Mutating a minibinder against a lipocalin-like protein

The target is a lipocalin-like domain-containing protein from Flavobacteriaceae.

Target sequence: MKKLLYVLVIISLWTASNCSKIPENNDPIIGIWSKEEQNEKNSKLRQEWIFNDAYLGRHHQYQDNQKIVQTDFKWSQEEGVYTLTYPGTEMLNDKVRMQTAIDIEMLEDLQGNLFALRDSLWLCCD

Starting binder sequence: QYLGPNDPEAKKLFEEFKKRFPEAKKSESPNYYLYAFNKDGFYYLFILDKDGKLKELYRYRRPQ

The two are predicted to dock like this:
């Protein structure tokens, strides 16, 4: 009787595992994007967006290499437009499109302003 | 490496490369220009506003 019970338990675990189907997310936006700028006081601001395959992400802001903001975001895509929302914050939504020019991958806002550049290891420092 | 537009080295590099912009690889966009150069094992990316002012400069060592 215990062997029959084990077989039923094993079959139940096997069928439960096989019934789960999660669509793969291979969206090209997945990865790390950054924007750097210098303000009027010569402080340097760096922003990062880290997009993951679960339609979530992490956003960082650094001022003079000190992390001053860390928050999560959710993202979605419809017809080439990515919407970023920042639950639990007062940050406004961002809407961006991917662009590529001269072999540079970029995000632009819907007004055509540069939003971020793809962060690539082979483009990193000395 | 990010070089802000007010960094002395960024200003020096911008003046040095400025005469080469007409021959550079360039992108068109609504509100900014990109100029890319390869020189002496480095990759340079200049980002200018529509008025031609330097906004951002990146310098990367190219892999060999």
């Amino acid at each position: 009787m215990k062997k029959l019970l084990y077989v039923l338990v094993i079959i139940s675990l096997w069928t439960a595992s096989n019934c789960s189907k999660i669509p793969e997310n291979n969206d090209p936006i997945i990865g790390i994007w950054s924007k750097e700028e210098q303000n009027e006081k010569n402080s340097k601001l760096r922003q990062e967006w880290i997009f993951n395959d679960a339609y979530l992400g992490r956003h960082h802001q650094y001022q003079d290499n000190q992390k001053i903001v860390q928050t999560d975001f959710k993202w979605s895509q419809e017809e080439g437009v990515y919407t970023l929302t920042y639950p639990g914050t007062e940050m406004l939504n961002d809407k961006v499109r991917m662009q590529t020019a001269i072999d540079i991958e970029m995000l632009e806002d819907l007004q055509g302003n540069l939003f971020a550049l793809r962060d690539s290891l082979w483009l990193c420092c000395d | 490496q990010y070089l802000g537009p007010n960094d002395p080295e960024a200003k020096k590099l911008f003046e040095e490369f400025k005469k080469r912009f007409p021959e550079a690889k360039k992108s068109e966009s609504p509100n900014y220009y990109l100029y890319a150069f390869n020189k002496d094992g480095f990759y340079y990316l200049f980002i200018l506003d529509k008025d031609g002012k330097l906004k951002e400069l990146y310098r990367y060592r190219r892999p060999q």

Every structure and every effect on binding described here is a computer prediction, not a measurement.

The binder's loop residue Y2 rests against target E36, E37 and K44 and hydrogen-bonds to the backbone of target Q38. What does Y2R do?

Result: The mutation is strongly disfavored by the calculation, and the binder can no longer be placed reliably. Arginine might seem a good partner for the glutamates, but it probably cannot replace a flat ring lying across their side chains, and it brings positive charge near target K44. The starting sequence remains the working design.

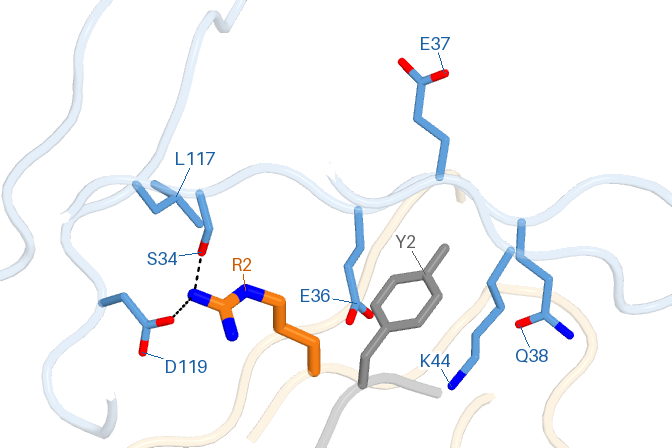
Y2R near target E36, E37, Q38 and K44, with the old side chain in gray, the new one in orange and target residues in blue. These views use one predicted model apiece and draw its polar contacts as dashes; the text counts only contacts that most of the models share.

On the binder's second strand, Y32 lies against target M106, E108 and L114 and hydrogen-bonds to E108. How does Y32I fare?

Result: The predicted effect is very negative, with no dependable binding position, and Y32 stays. Isoleucine is hydrophobic too, but it likely lacks the reach to cover this patch and has no hydroxyl to offer the glutamate.

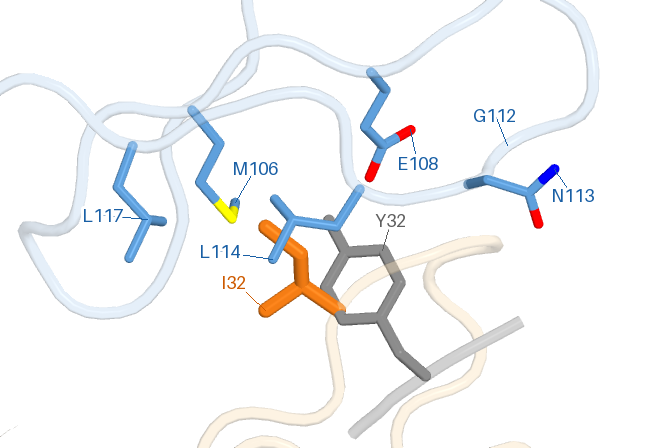
Y32I laid onto the earlier design's pose, beside target M106, E108 and L114.

Binder G4, in a loop, only grazes target Q38 and K44. What happens with G4H?

Result: This design is a far poorer predicted binder, with an uncertain placement, and is dropped. Such faint contacts do not explain the loss. The loop may need a backbone shape that comes easily only to glycine, or it may have no room for a ring.

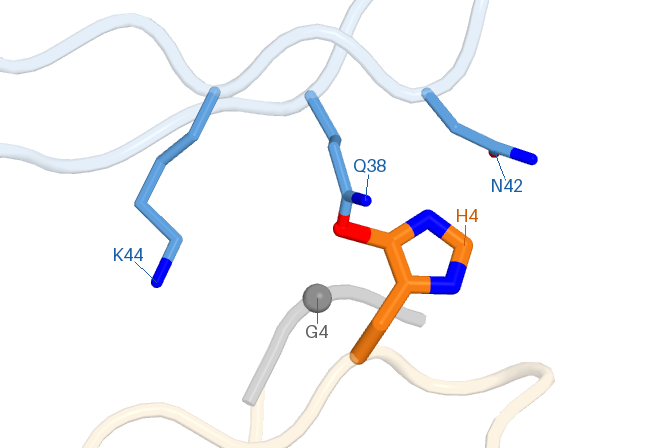
G4H with target Q38, N42 and K44.

K26, on the binder's first strand, makes only glancing contact with target I102. What is the effect of K26V?

Result: The mutation is expected to hurt badly, and no convincing complex emerges, so K26 is kept. Valine generally suits strands, and the contacts offer no clear reason for this outcome.

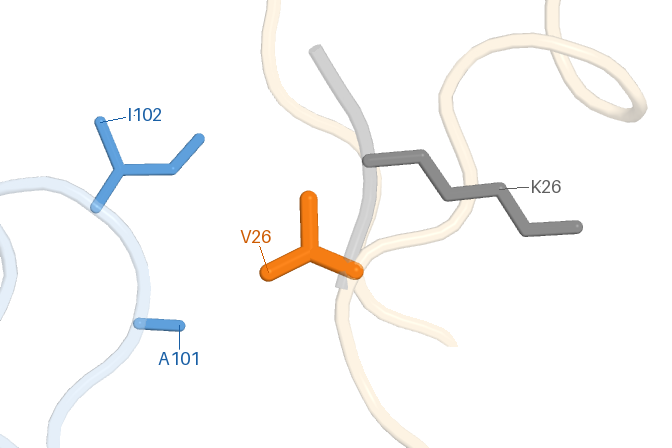
K26V near target A101 and I102.

I47, on the binder's third strand, sits against target L114. How does the calculation treat I47Q?

Result: It is predicted to be very harmful, leaving the binder's position unresolved, and I47 stays. Glutamine puts a polar amide against a leucine and gives up isoleucine's compact, branched shape. Either change could undo a close hydrophobic fit.

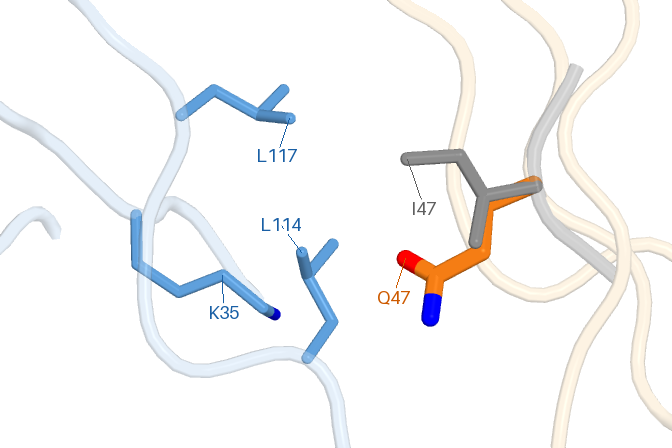
I47Q with target K35, L114 and L117.

The binder's loop residue N6 leans on target Q38, hydrogen-bonds to it through its own backbone, and also hydrogen-bonds to target N42. What follows from N6D?

Result: The calculation heavily disfavors it and settles on no trustworthy arrangement, so N6 remains. Aspartate has nearly the same shape, but its side chain cannot donate a hydrogen bond, and it adds a negative charge next to binder D7. Either could unsettle the loop.

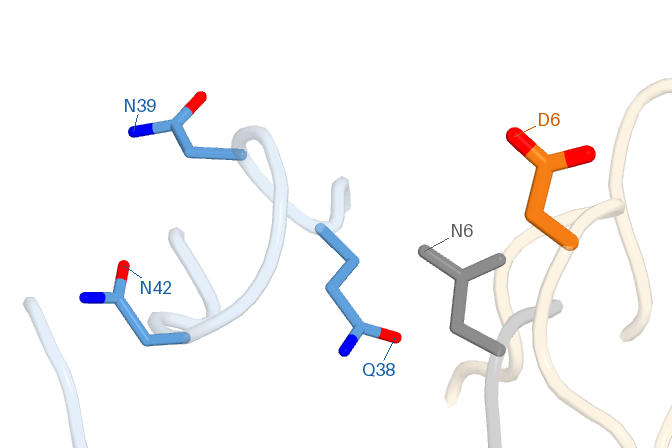
N6D beside target Q38, N39 and N42.

Binder Y2 touches target E36, E37 and K44, with a hydrogen bond to the backbone of target Q38. What about Y2F?

Result: The mutation is favored by the calculation and enters the working design. F2 keeps the packing against target E36, E37 and K44 without the hydrogen bond. The ring therefore seems to be what matters. The contacts do not show why dropping the hydroxyl helps, though its bond may not have repaid the cost of taking it out of water.

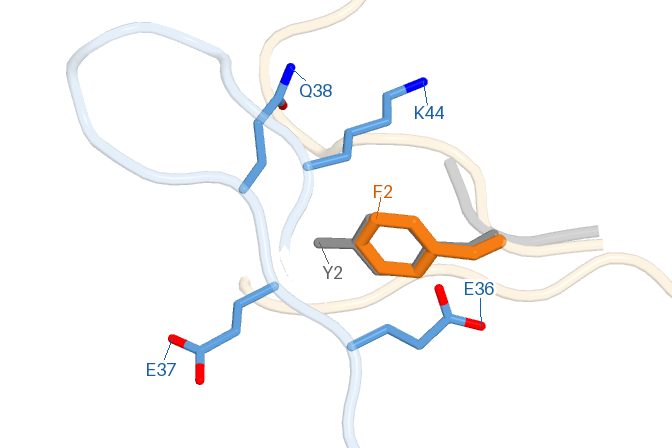
Y2F with target E36, E37, Q38 and K44.

Y58, on the binder's fourth strand, lies against target E36 and L117. What does Y58I do to the working design?

Result: The predicted effect is strongly negative, the docking becomes unreliable, and Y58 is retained. Isoleucine could suit the leucine, but it is probably too short to span both target residues as the ring does.

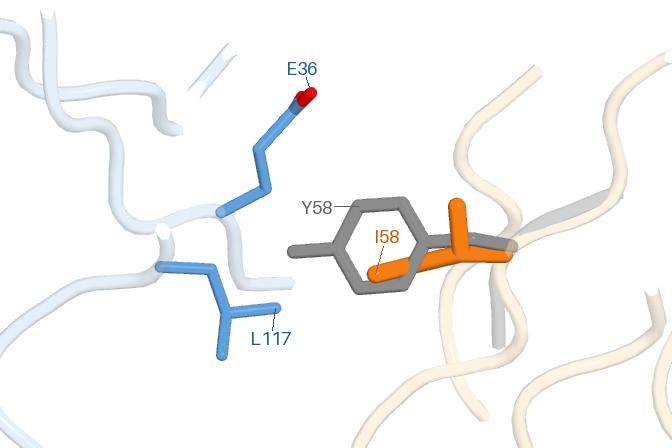
Y58I laid onto the earlier design's pose, with target E36 and L117.

Binder F2 now covers target E36, E37 and K44. How does F2M compare?

Result: Methionine makes a much poorer predicted binder, with no well-defined position on the target, so F2 stays. Being large and hydrophobic is apparently not enough here, as a flexible chain lacks the rigid face of a ring.

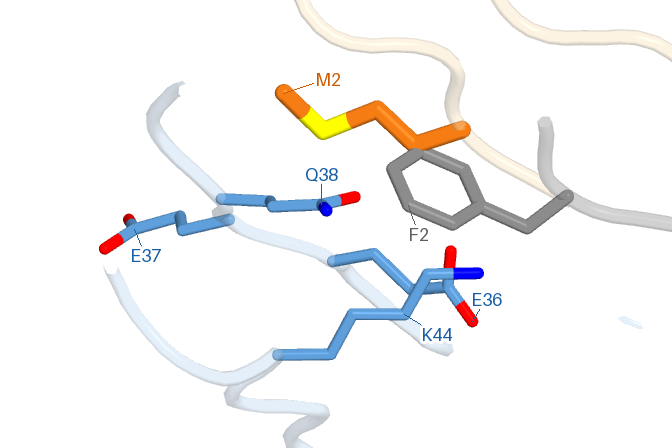
F2M near target E36, E37, Q38 and K44.

Binder I47 has target L114 as its packing partner. What comes of I47L?

Result: The mutation is expected to hurt a great deal and is not kept. L47 still meets target L114, but contacts shift elsewhere. Binder S29 and Y58 gain hydrogen bonds to the backbones of target G112 and E36, respectively, and binder Y60 reaches target W122. Meanwhile, binder N6 stops packing on target Q38, and binder D7 loses its bonds to target Q38 and K44. With glutamine also disfavored, isoleucine's particular shape may be what seats the binder.

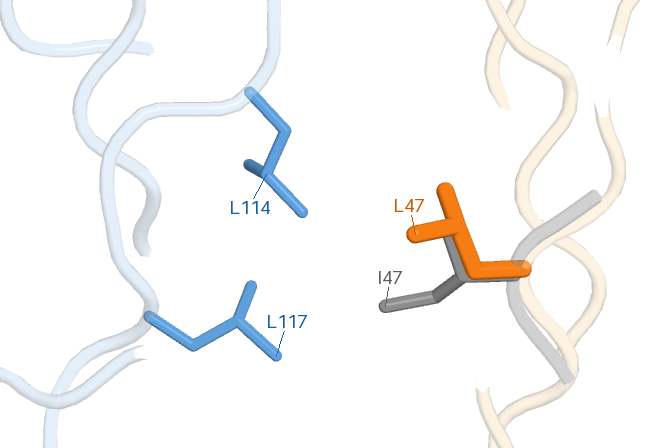
I47L beside target L114 and L117.

The binder's loop residue D7 forms a hydrogen bond with target Q38 and a salt bridge with target K44. What is predicted for D7V?

Result: It is strongly disfavored, and D7 stays. V7 merely brushes target Q38, and its side chain can make neither polar interaction. Binder F2 picks up contact with Q38, but binder N6 loses its packing there and its hydrogen bond to target N42. The aspartate likely helps hold the whole loop against the target.

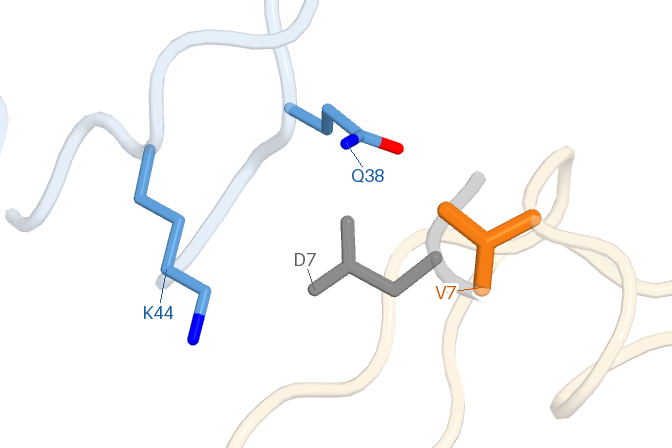
D7V with target Q38 and K44.

L34, on the binder's second strand, nestles against target I102 and M106. How does L34Y turn out?

Result: The change is predicted to be highly harmful, and no credible bound arrangement is found. Leucine is kept. Tyrosine's longer, stiffer side chain may crowd this hydrophobic spot or push a hydroxyl into it.

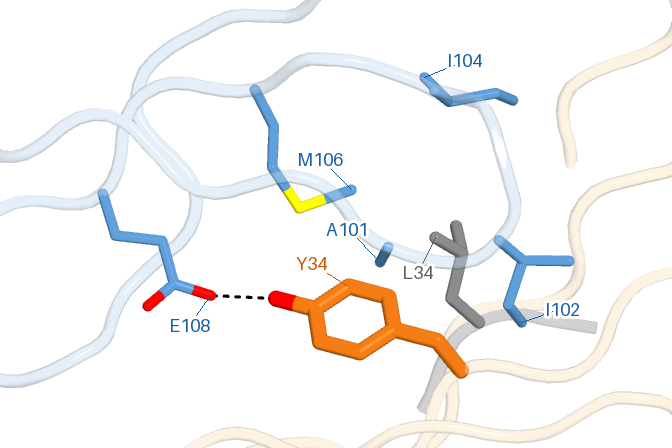
L34Y among target I102, I104 and M106.

S27, on the binder's first strand, lightly touches target A101 and I102. What does S27A bring?

Result: This design is a better predicted binder, so A27 joins F2 in the working design. Its contact with the same target residues is still light, while nearby binder K25 gains a salt bridge to target D103. A methyl group plausibly suits these nonpolar neighbors better than a hydroxyl and may let the strand settle slightly differently.

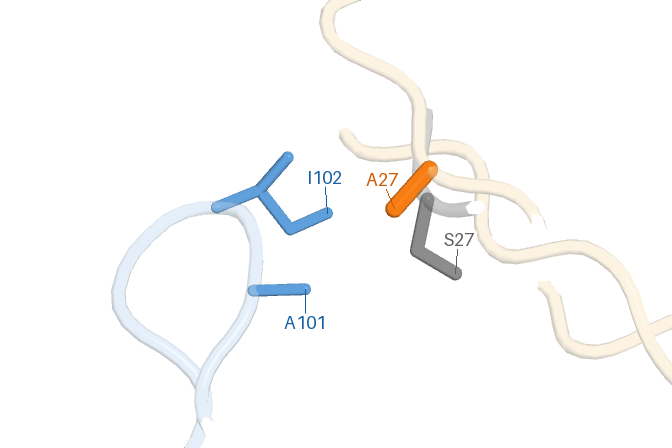
S27A next to target A101 and I102.

Binder Y58 spans target E36 and L117. What happens with Y58R?

Result: The calculation disfavors it by a wide margin, and Y58 remains. R58 still touches target L117 and hydrogen-bonds to target S34, including its backbone, but no longer packs on E36. Binder S29 gains a hydrogen bond to the backbone of target G112, and binder Y60 meets target S120, while binder E56 loses its packing and salt bridge with target K35. Taken with the isoleucine result, this suggests that neither greasiness nor length alone replaces the ring.

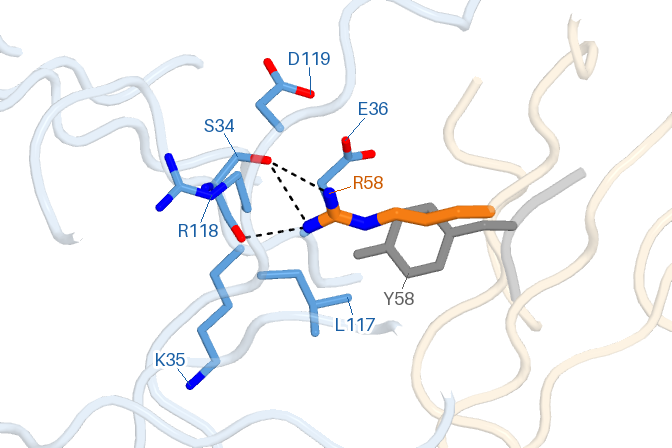
Y58R with target S34, K35, E36 and L117.

The ring of binder F2 rests on target E36, E37 and K44. How does F2N fare among these charged neighbors?

Result: The predicted effect is severely negative, with the binder's placement in doubt, and F2 is retained. Asparagine is polar like the site, but probably too small to cover it. Charged residues also have hydrocarbon stems, which a ring can lie against.

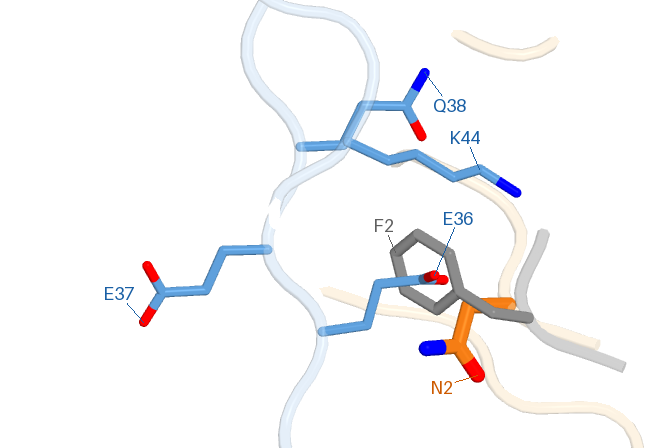
F2N beside target E36, E37, Q38 and K44.

S29, on the binder's first strand, hydrogen-bonds to target E108. What is the outcome of S29R?

Result: The mutation is expected to help, and the working design takes R29 alongside F2 and A27. The arginine forms a salt bridge with target E108 and also lies against target Q99. The gain likely comes from pairing opposite charges while covering surface that serine could not reach.

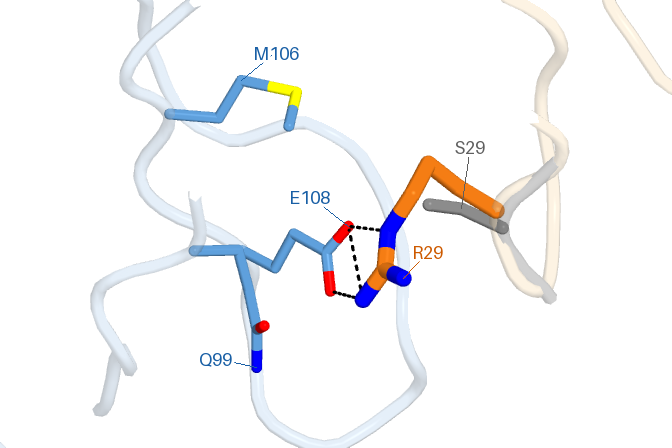
S29R with target Q99, M106 and E108.

Binder F2 remains in contact with target E36, E37 and K44. What does F2I do?

Result: Isoleucine is predicted to be very harmful, and F2 stays. Of those target residues, I2 packs only against E36. Binder P5 and D7 lose their packing and hydrogen bond, respectively, with target Q38, and binder Y58 loses its packing on target E36. As with the other nonaromatic replacements, the missing ring is the likely cause, and here the loss appears to loosen neighboring contacts too.

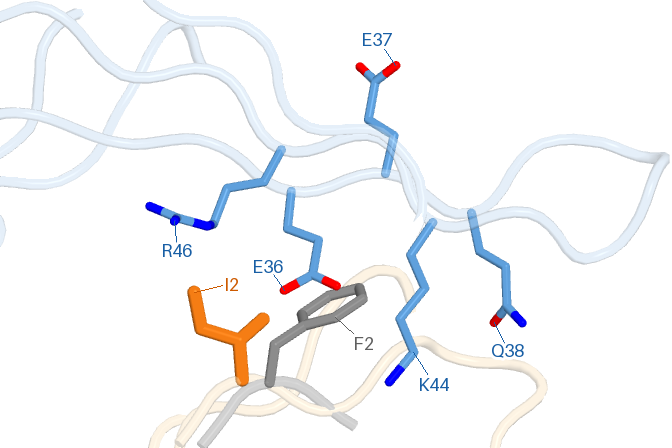
F2I near target E36, E37, Q38 and K44.

The best design overall carries Y2F, S27A and S29R. It is a far better predicted binder than the starting sequence, and its interface is modelled with confidence.

Final binder sequence: QFLGPNDPEAKKLFEEFKKRFPEAKKAERPNYYLYAFNKDGFYYLFILDKDGKLKELYRYRRPQ

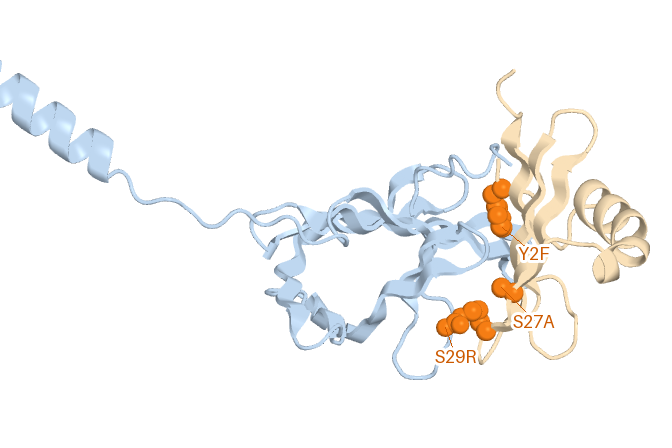
The whole final complex, with the target in pale blue, the binder in pale orange and the side chains that differ from the start as orange spheres.

On the target's polar surface around K35 to K44, the predictions favor an aromatic ring at binder position 2, with phenylalanine ahead of tyrosine, lying over target E36, E37 and K44. The binder loop that follows does best with glycine at 4, asparagine at 6 for target Q38 and N42, and aspartate at 7 for target Q38 and K44. Tyrosine at binder position 58 links target E36 to L117, while binder E56, never itself mutated, pairs with target K35.

On the more hydrophobic patch formed by target I102, M106 and L114, the predictions favor closely fitted binder side chains: tyrosine at 32, which also hydrogen-bonds to target E108, leucine at 34 and isoleucine at 47. At the rim, they prefer a small nonpolar alanine at 27 beside target I102 and a long, positive arginine at 29 facing target E108.

The predictions argue against replacing the binder's rings at 2, 32 and 58 with nonaromatic side chains, enlarging L34, or disturbing the polar bonds of N6 and D7. They also warn against assuming that a similar residue will do, as with I47L, or that a lightly contacting position is free to change, as with G4H and K26V.